The target is the thioredoxin domain-containing protein from Candidatus Methanomassiliicoccus intestinalis.

Target sequence: MSKNLEVGEPVPDFELPEASTDTIRLSDVYSSHTTVLAFYQSDFGMMCTVEFMKLTEMYPQFKDLGVQILGISTNSMFTHAGWKTRIMIPFPLLADFDASVTELYGVLEGDIGYLEGRSKRAIFVINKEGILVYKWVTDNPALEPDYDKILTVCKNMSD

Starting minibinder sequence: MSLLEKMRAIVDSANLNNPEDWDKFVDRLYEAIRGDEELTEEFFEIFDRVLELLRERERKKEQ

Every structure and binding outcome below is a computed prediction, and none has been measured.

## Candidate 1

With the starting binder as the baseline, would R34I with D48N be a predicted gain or loss for binding? A loss.

The binder's Arg34 sits in a loop with no steady hold on the target, while Asp48, in helix 3, forms a salt bridge with the target's Arg86. The candidate cannot be placed reliably on the target. Asparagine lacks the charge for that bridge, a plausible cause, though Ile34 may also contribute.

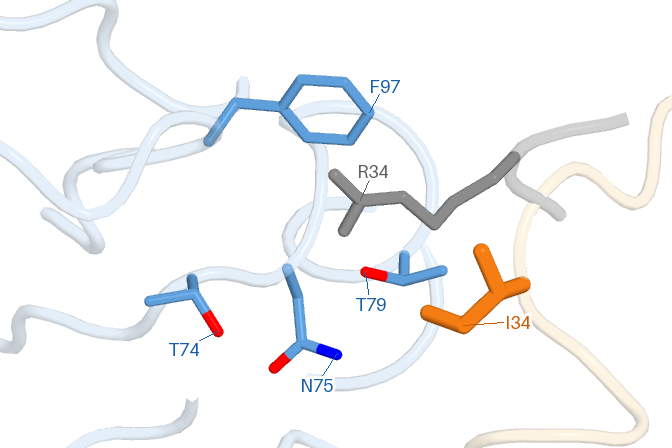
R34I, overlaid on the baseline pose near the target's Thr79 and Phe97, with the old side chain gray, the new one orange and target residues blue. In every panel, a dashed line is a polar contact in that particular model; the text goes by what most predictions agree on, which may be fewer bonds.

## Candidate 2

Is the variant carrying Y30L and F44L expected to bind less well than the baseline? No, far better.

In binder helix 2, Tyr30 only grazes the target's Arg118, whereas Leu30 rests against Thr79. In helix 3, Leu44 keeps the old phenylalanine's contacts with the target's Phe44 and Arg86 but leaves Gly82. The binder's Leu16 also reaches the target's Met46, and Leu51 reaches Arg86. Trading bulky rings for leucines may let the helices seat more closely, although neither replacement can be credited alone. Both enter the baseline.

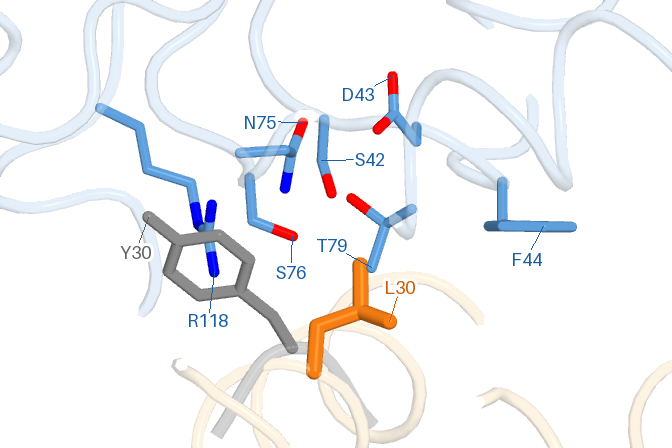
Y30L among the target's Ser42, Phe44, Thr79 and Arg118.

## Candidate 3

True or false: D36F with E62I is predicted to favor binding over the baseline? False; the pair is predicted to disfavor it.

The binder's loop residue Asp36 lies against the target's Phe78, a contact that phenylalanine fails to keep. In helix 3, Ile62 removes a like-charge pairing with the target's Glu57 but finds no partner. Both hydrophobic side chains seem to go unused, and relieving the repulsion brings no net benefit.

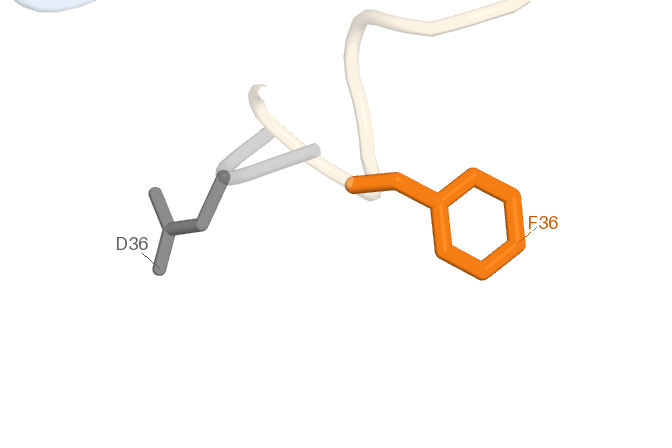
D36F, with the old binder overlaid on the new pose and no target residue close enough to draw.

## Candidate 4

How would you rate E5D with R34P for predicted binding? Very harmful, most likely.

Position 5, in binder helix 1, stays clear of the target either way. Loop residue Arg34, which in this baseline leans on the target's Phe97, gives way to a proline touching the target's Phe44. The pose shifts: the binder's Phe25 and Leu29 replace Leu16 and Pro19 against the target's Met46, and Glu20 leaves the target's Tyr114. Proline's constrained backbone may reshape the loop and displace the binder.

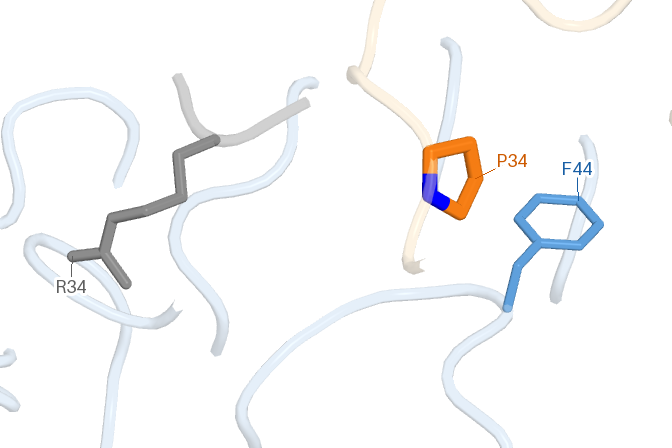
R34P beside the target's Phe44, with the old binder overlaid on the new pose.

## Candidate 5

Does the variant with D21E and R28E gain or lose predicted affinity against the baseline? It gains affinity.

Both positions lie in binder helix 2, and neither has a steady target contact before or after. Elsewhere, the binder's Asp23 settles against the target's Gly45, and Glu37 against Phe78. Direct contacts do not explain the gain; altered surface charge or helix stability might. Both replacements are carried forward.

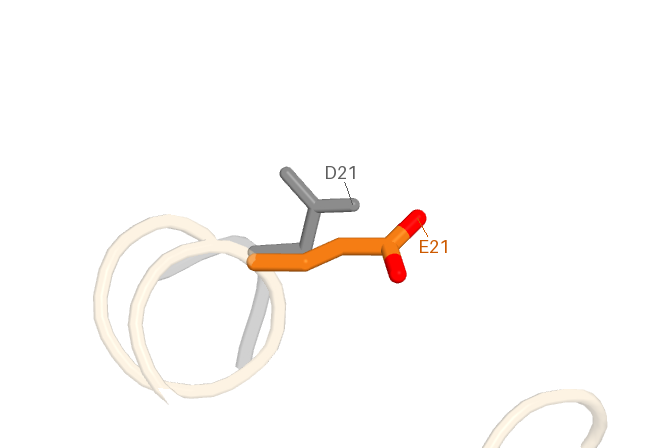
D21E, with no target residue near enough to draw.

## Candidate 6

What is the expected affinity change with K24Y and F47A? A large decrease.

In binder helix 2, Tyr24 touches the target's Tyr114 just as lysine does. In helix 3, Phe47 nestles among the target's Phe44, Thr49, Trp83, Arg86 and Ile87, but alanine reaches only Phe44. Binder residues Leu39, Val50 and Leu54 also lose contacts. The emptied, largely hydrophobic pocket probably drives the decrease, despite a new hydrogen bond from the binder's Arg55 to the target's Arg86 backbone.

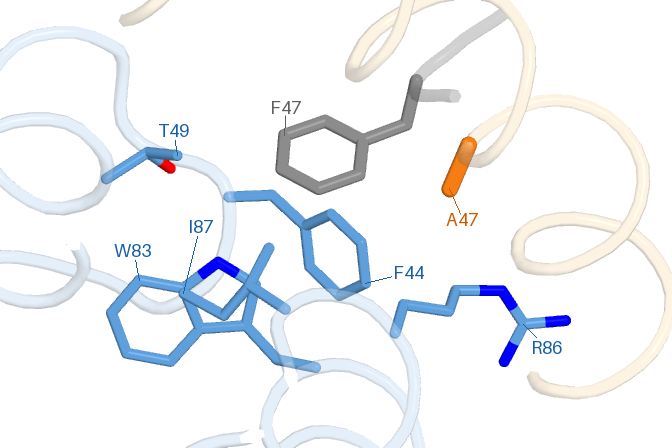
F47A amid the target's Phe44, Thr49, Trp83, Arg86 and Ile87.

## Candidate 7

Would L44I with E62Q be a gain or a loss for modelled binding? Neither one.

Both sit in binder helix 3. Ile44 meets the target's Phe44 and Arg86 as leucine does, suggesting that either branched hydrophobic shape fits. Gln62 only brushes the target's Glu57, and removing the like charge yields no evident reward. The baseline stands.

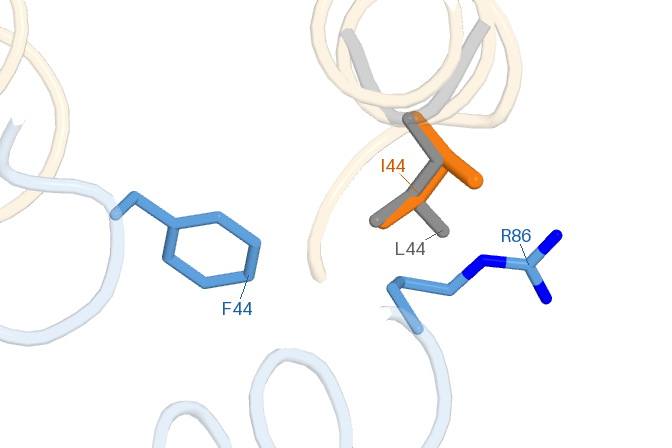
L44I next to the target's Phe44 and Arg86.

## Candidate 8

Would the variant with L44M and F47M be predicted to bind less well than the baseline? Yes, far less well.

These helix 3 residues of the binder share the target's Phe44 and Arg86, with Phe47 extending to Thr49, Trp83 and Ile87. With methionine at both, no dependable binding arrangement emerges. Methionine is hydrophobic but flexible and lacks a flat ring, so shape probably matters here, though the two effects cannot be separated.

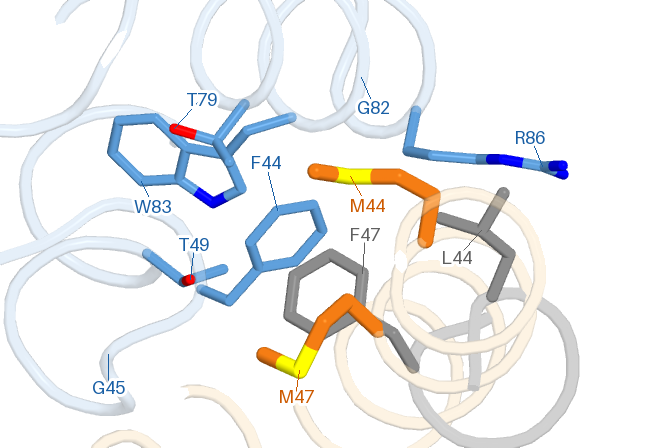
L44M and F47M, overlaid on the baseline pose near the target's Phe44, Trp83 and Arg86.

## Candidate 9

True or false: relative to the baseline, F47S with E62Q would favor computed binding? False; it would strongly disfavor it.

The binder's position on the target becomes uncertain. Since E62Q, near the target's Glu57, was tolerated in candidate 7, suspicion falls on Ser47. A small polar side chain in helix 3 can hardly stand in for a ring lodged against the target's Phe44, Trp83 and Ile87.

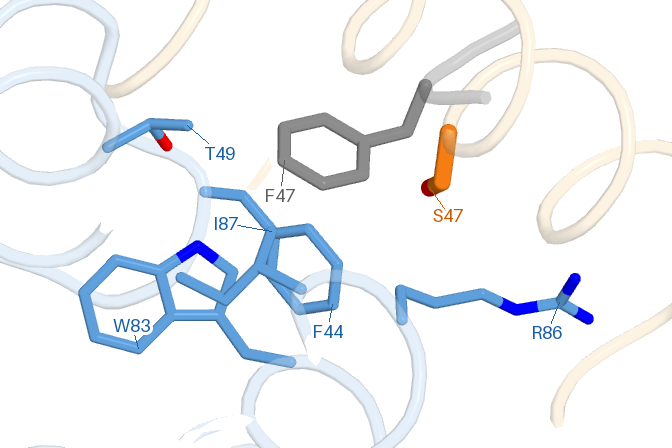
F47S, overlaid on the baseline pose among the target's Phe44, Trp83, Arg86 and Ile87.

## Candidate 10

How do E37P and K60R rate as a modification to predicted binding? Harmful, most likely.

The binder's loop residue Glu37 touches the target's Phe78, and proline gives that up. Position 60, in helix 3, has no steady partner either way. The binder's Arg34 gains a hydrogen bond to the target's Thr74 backbone but comes near the similarly charged Arg118. A stiffened, rearranged loop may account for the decline.

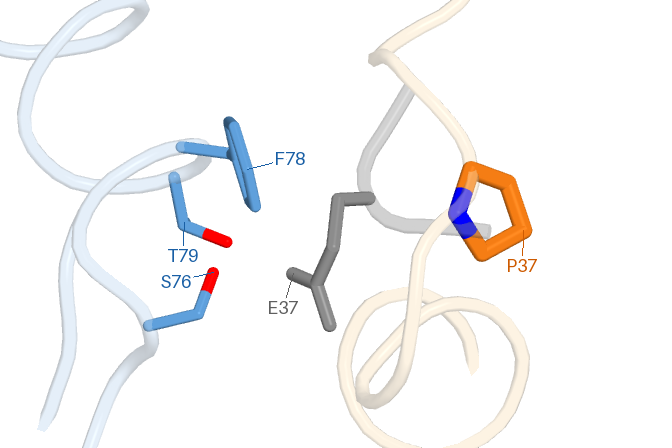
E37P near the target's Ser76, Phe78 and Thr79.

## Candidate 11

Is affinity predicted to be gained or lost with L16V and L54V? It is lost.

In a binder loop, Val16 preserves leucine's contact with the target's Met46. In helix 3, Leu54 spans the target's Met46, Thr49, Val50 and Met53, whereas valine retains only Val50 and Met53. The shorter side chain probably leaves this hydrophobic stretch of helix underfilled. The binder's Glu58 also approaches the target's Glu144, a possible repulsion.

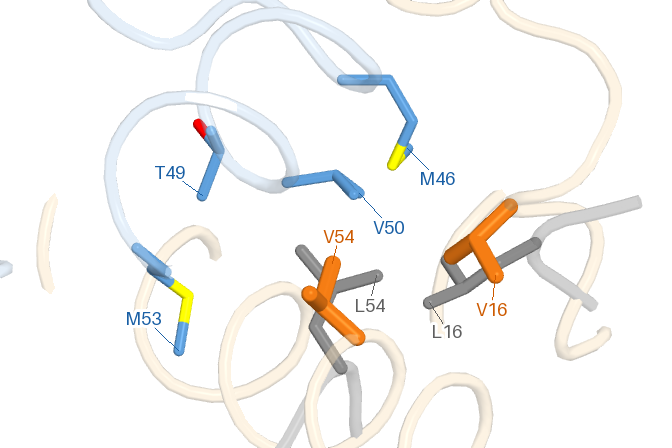
L54V and L16V beside the target's Met46, Thr49, Val50 and Met53.

## Candidate 12

What affinity change is expected from D23L with E58Y? A large decrease.

Asp23, in binder helix 2, touches the target's Gly45 and hydrogen-bonds to the Met46 backbone. A leucine side chain cannot make that bond and lies instead against Ser42, Tyr114 and Arg118. The binder's Pro19 and Lys24 lose contacts, and its Glu31 loses a salt bridge to Arg118. In helix 3, Tyr58 sits more firmly on the target's Val50 than glutamate does and hydrogen-bonds to Glu144, but this apparently cannot offset the disruption along helix 2.

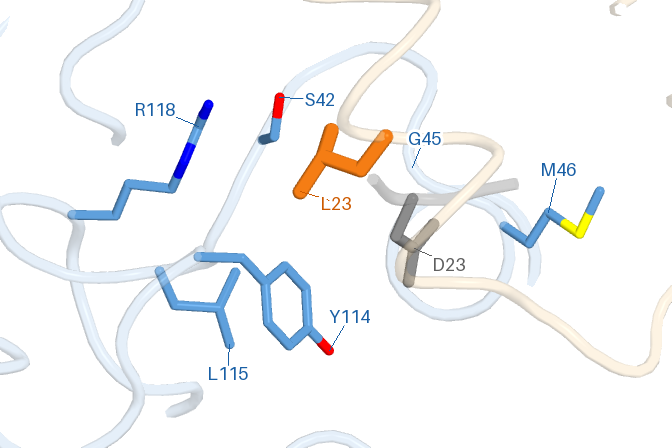
D23L among the target's Ser42, Gly45, Met46, Tyr114 and Arg118.

## Candidate 13

Would D23F with L44E be a predicted gain or loss for binding? A large loss.

The binder's Phe23 likewise forfeits the backbone bond to the target's Met46, turning to Ser42, Tyr114, Leu115 and Arg118. Again the Pro19 contact and the Glu31 salt bridge disappear. In binder helix 3, Glu44 forms a salt bridge with the target's Arg86 but lets go of the target's Phe44. Either replacement could be costly, and the new charge pair does not rescue the combination.

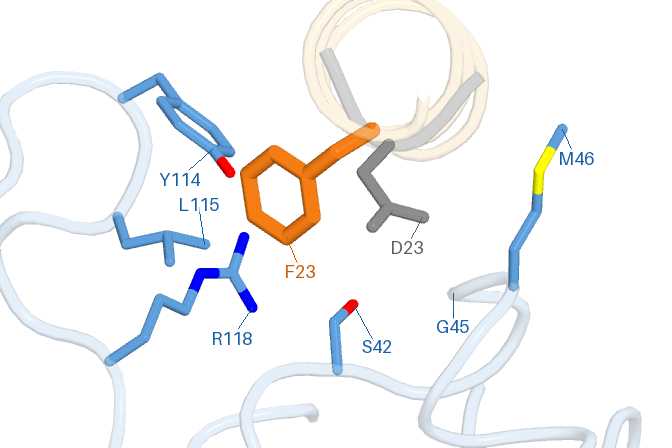
D23F among the target's Ser42, Met46, Tyr114, Leu115 and Arg118.

## Candidate 14

Is the variant with A32S and V50L modelled to bind less well than the baseline? No, it would bind better.

Position 32, in binder helix 2, has no steady target contact as either residue. In helix 3, Leu50 touches the target's Met46 more lightly than valine does, so the replaced residues' own contacts do not explain the result. Nearby, the binder's Leu51 trades the target's Arg86 for Met53, Arg55 also reaches Met53, and Trp22 meets Gly45. A subtle reseating of the helices may be responsible. This pair joins the baseline.

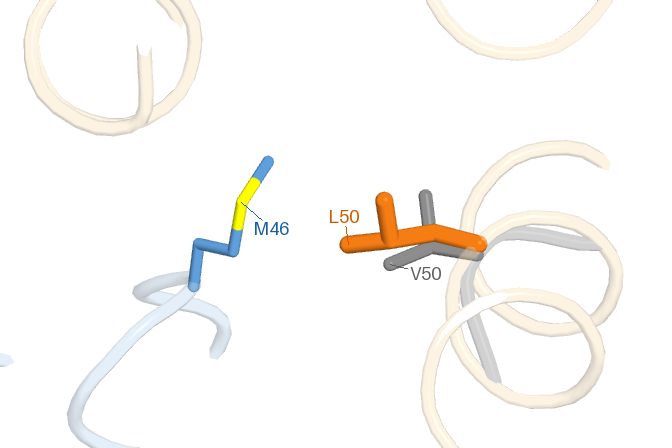
V50L beside the target's Met46.

## Candidate 15

True or false: L51V with R57N is expected to favor binding relative to the baseline? False; binding would be about the same.

Both lie in binder helix 3. Val51 keeps the target's Ile87 but drops Met53, and Asn57 loses arginine's faint touch on the target's Val50, which the binder's Glu58 now contacts. The Glu31 salt bridge and Leu54's contact with Met53 also lapse, so these links seem dispensable here. The baseline is unchanged.

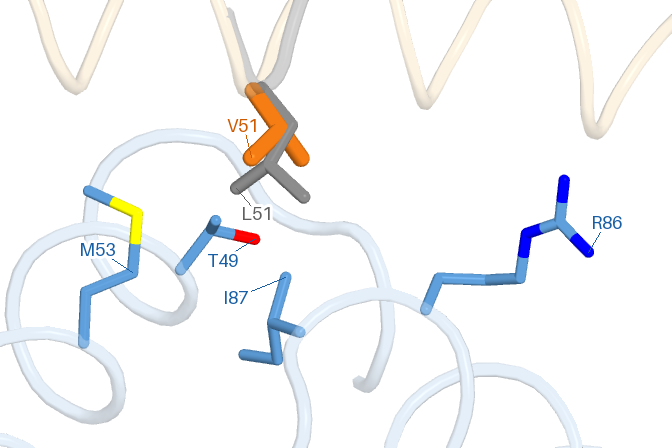
L51V near the target's Thr49, Met53, Arg86 and Ile87.

## Candidate 16

How should L50S with E62Q be rated for predicted binding? Harmful, most likely.

In binder helix 3, Ser50 loses leucine's light contact with the target's Met46, while Gln62 skims Lys54 and Glu57. The binder's Leu39 leaves the target's Phe44, Leu54 leaves Met53, and the Glu31 salt bridge goes. E62Q was tolerated earlier, so serine is the likelier cause: a hydrophobic residue at 50 may support its neighbors despite touching little of the target.

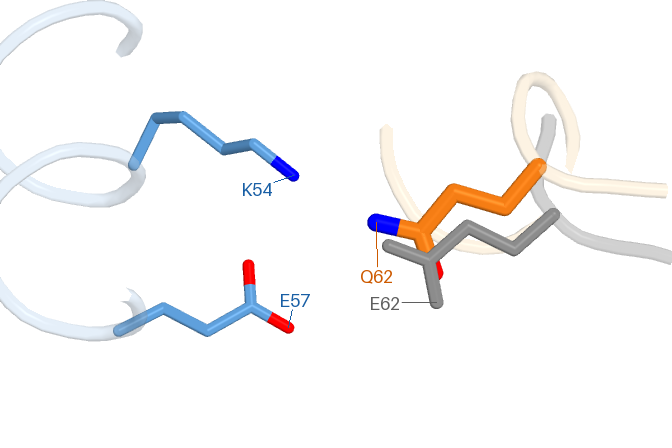
E62Q near the target's Lys54 and Glu57.

## Candidate 17

Does the variant with V26E and D36I gain or lose computed affinity? It loses a great deal.

Val26, in binder helix 2, rests on the target's Phe44; glutamate merely grazes Gly45, Met46 and Met47. In the loop, where Asp36 now has no steady partner, isoleucine brushes the target's Ser76, Phe78 and Thr79. The binder's Trp22 loses its hydrogen bond to the Phe44 backbone, and Pro19 and Glu20 lose contacts too. A charge in this nonpolar spot probably unsettles helix 2, though Ile36 may add to the cost.

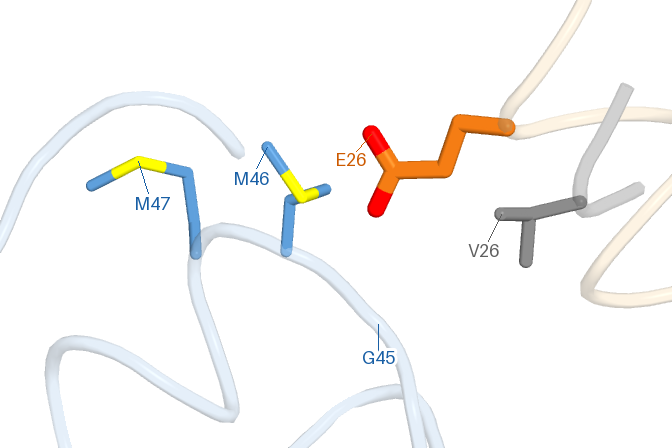
V26E near the target's Gly45, Met46 and Met47, with the old binder overlaid on the new pose.

## Candidate 18

What is the expected affinity change for D23I with F47L? A large decrease.

No trustworthy placement is found. The binder's Ile23 cannot supply aspartate's hydrogen bond to the target's Met46 backbone, and Leu47 removes the ring from the pocket by the target's Trp83 and Ile87. Either loss might suffice; every candidate altering either position is predicted to bind far worse.

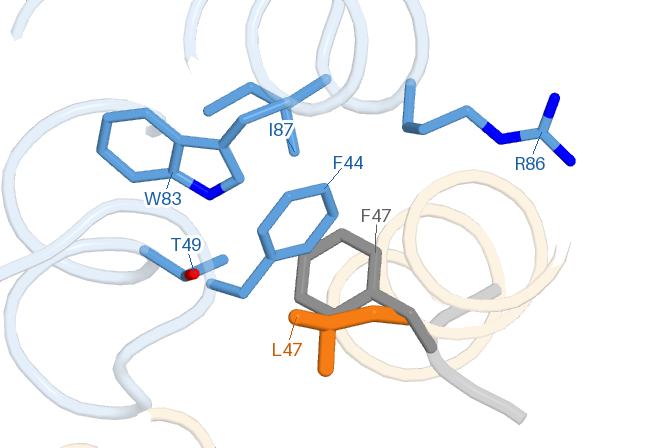
F47L, overlaid on the baseline pose among the target's Phe44, Thr49, Trp83, Arg86 and Ile87.

## The final design

Candidate 14 is the best overall, carrying D21E, R28E, Y30L, A32S, F44L and V50L. It has a confidently modelled interface and is predicted to bind far better than the start.

Final sequence: MSLLEKMRAIVDSANLNNPEEWDKFVDELLESIRGDEELTEEFLEIFDRLLELLRERERKKEQ

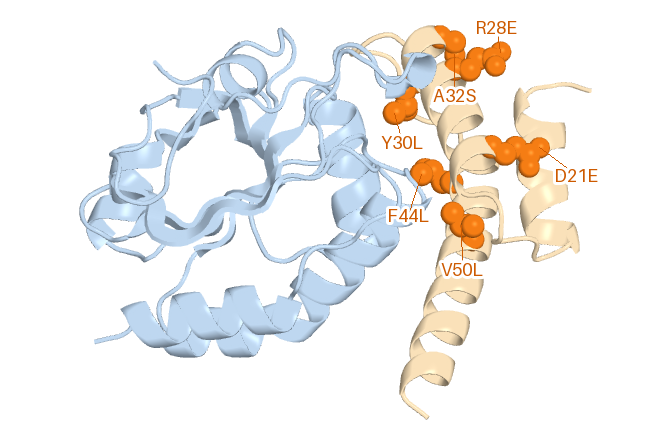
The final complex, with the target pale blue, the binder pale orange and side chains differing from the start as orange spheres.

## What this target wants

Replacements came in pairs, so single-position preferences are inferences. In binder helix 3, the predictions favor phenylalanine at 47 for the pocket formed by the target's Phe44, Thr49, Trp83, Arg86 and Ile87. They favor leucine or isoleucine at 44, aspartate at 48 to pair with the target's Arg86, and leucine at 54 to span its Met46, Thr49, Val50 and Met53. Binder positions 50 and 51 suit hydrophobic side chains.

In binder helix 2, the predictions favor Asp23 for its hydrogen bond to the target's Met46 backbone and Val26 against the target's Phe44, with Trp22 bonding to that residue's backbone. Leu30 accompanies Leu44 in the largest predicted gain.

They disfavor removing the ring at binder position 47, shortening 54, and placing hydrophobic residues at 23 or 36, acidic ones at 26 or 44, serine at 50, or proline at 34 or 37. Neutralizing Glu62 shows no predicted benefit.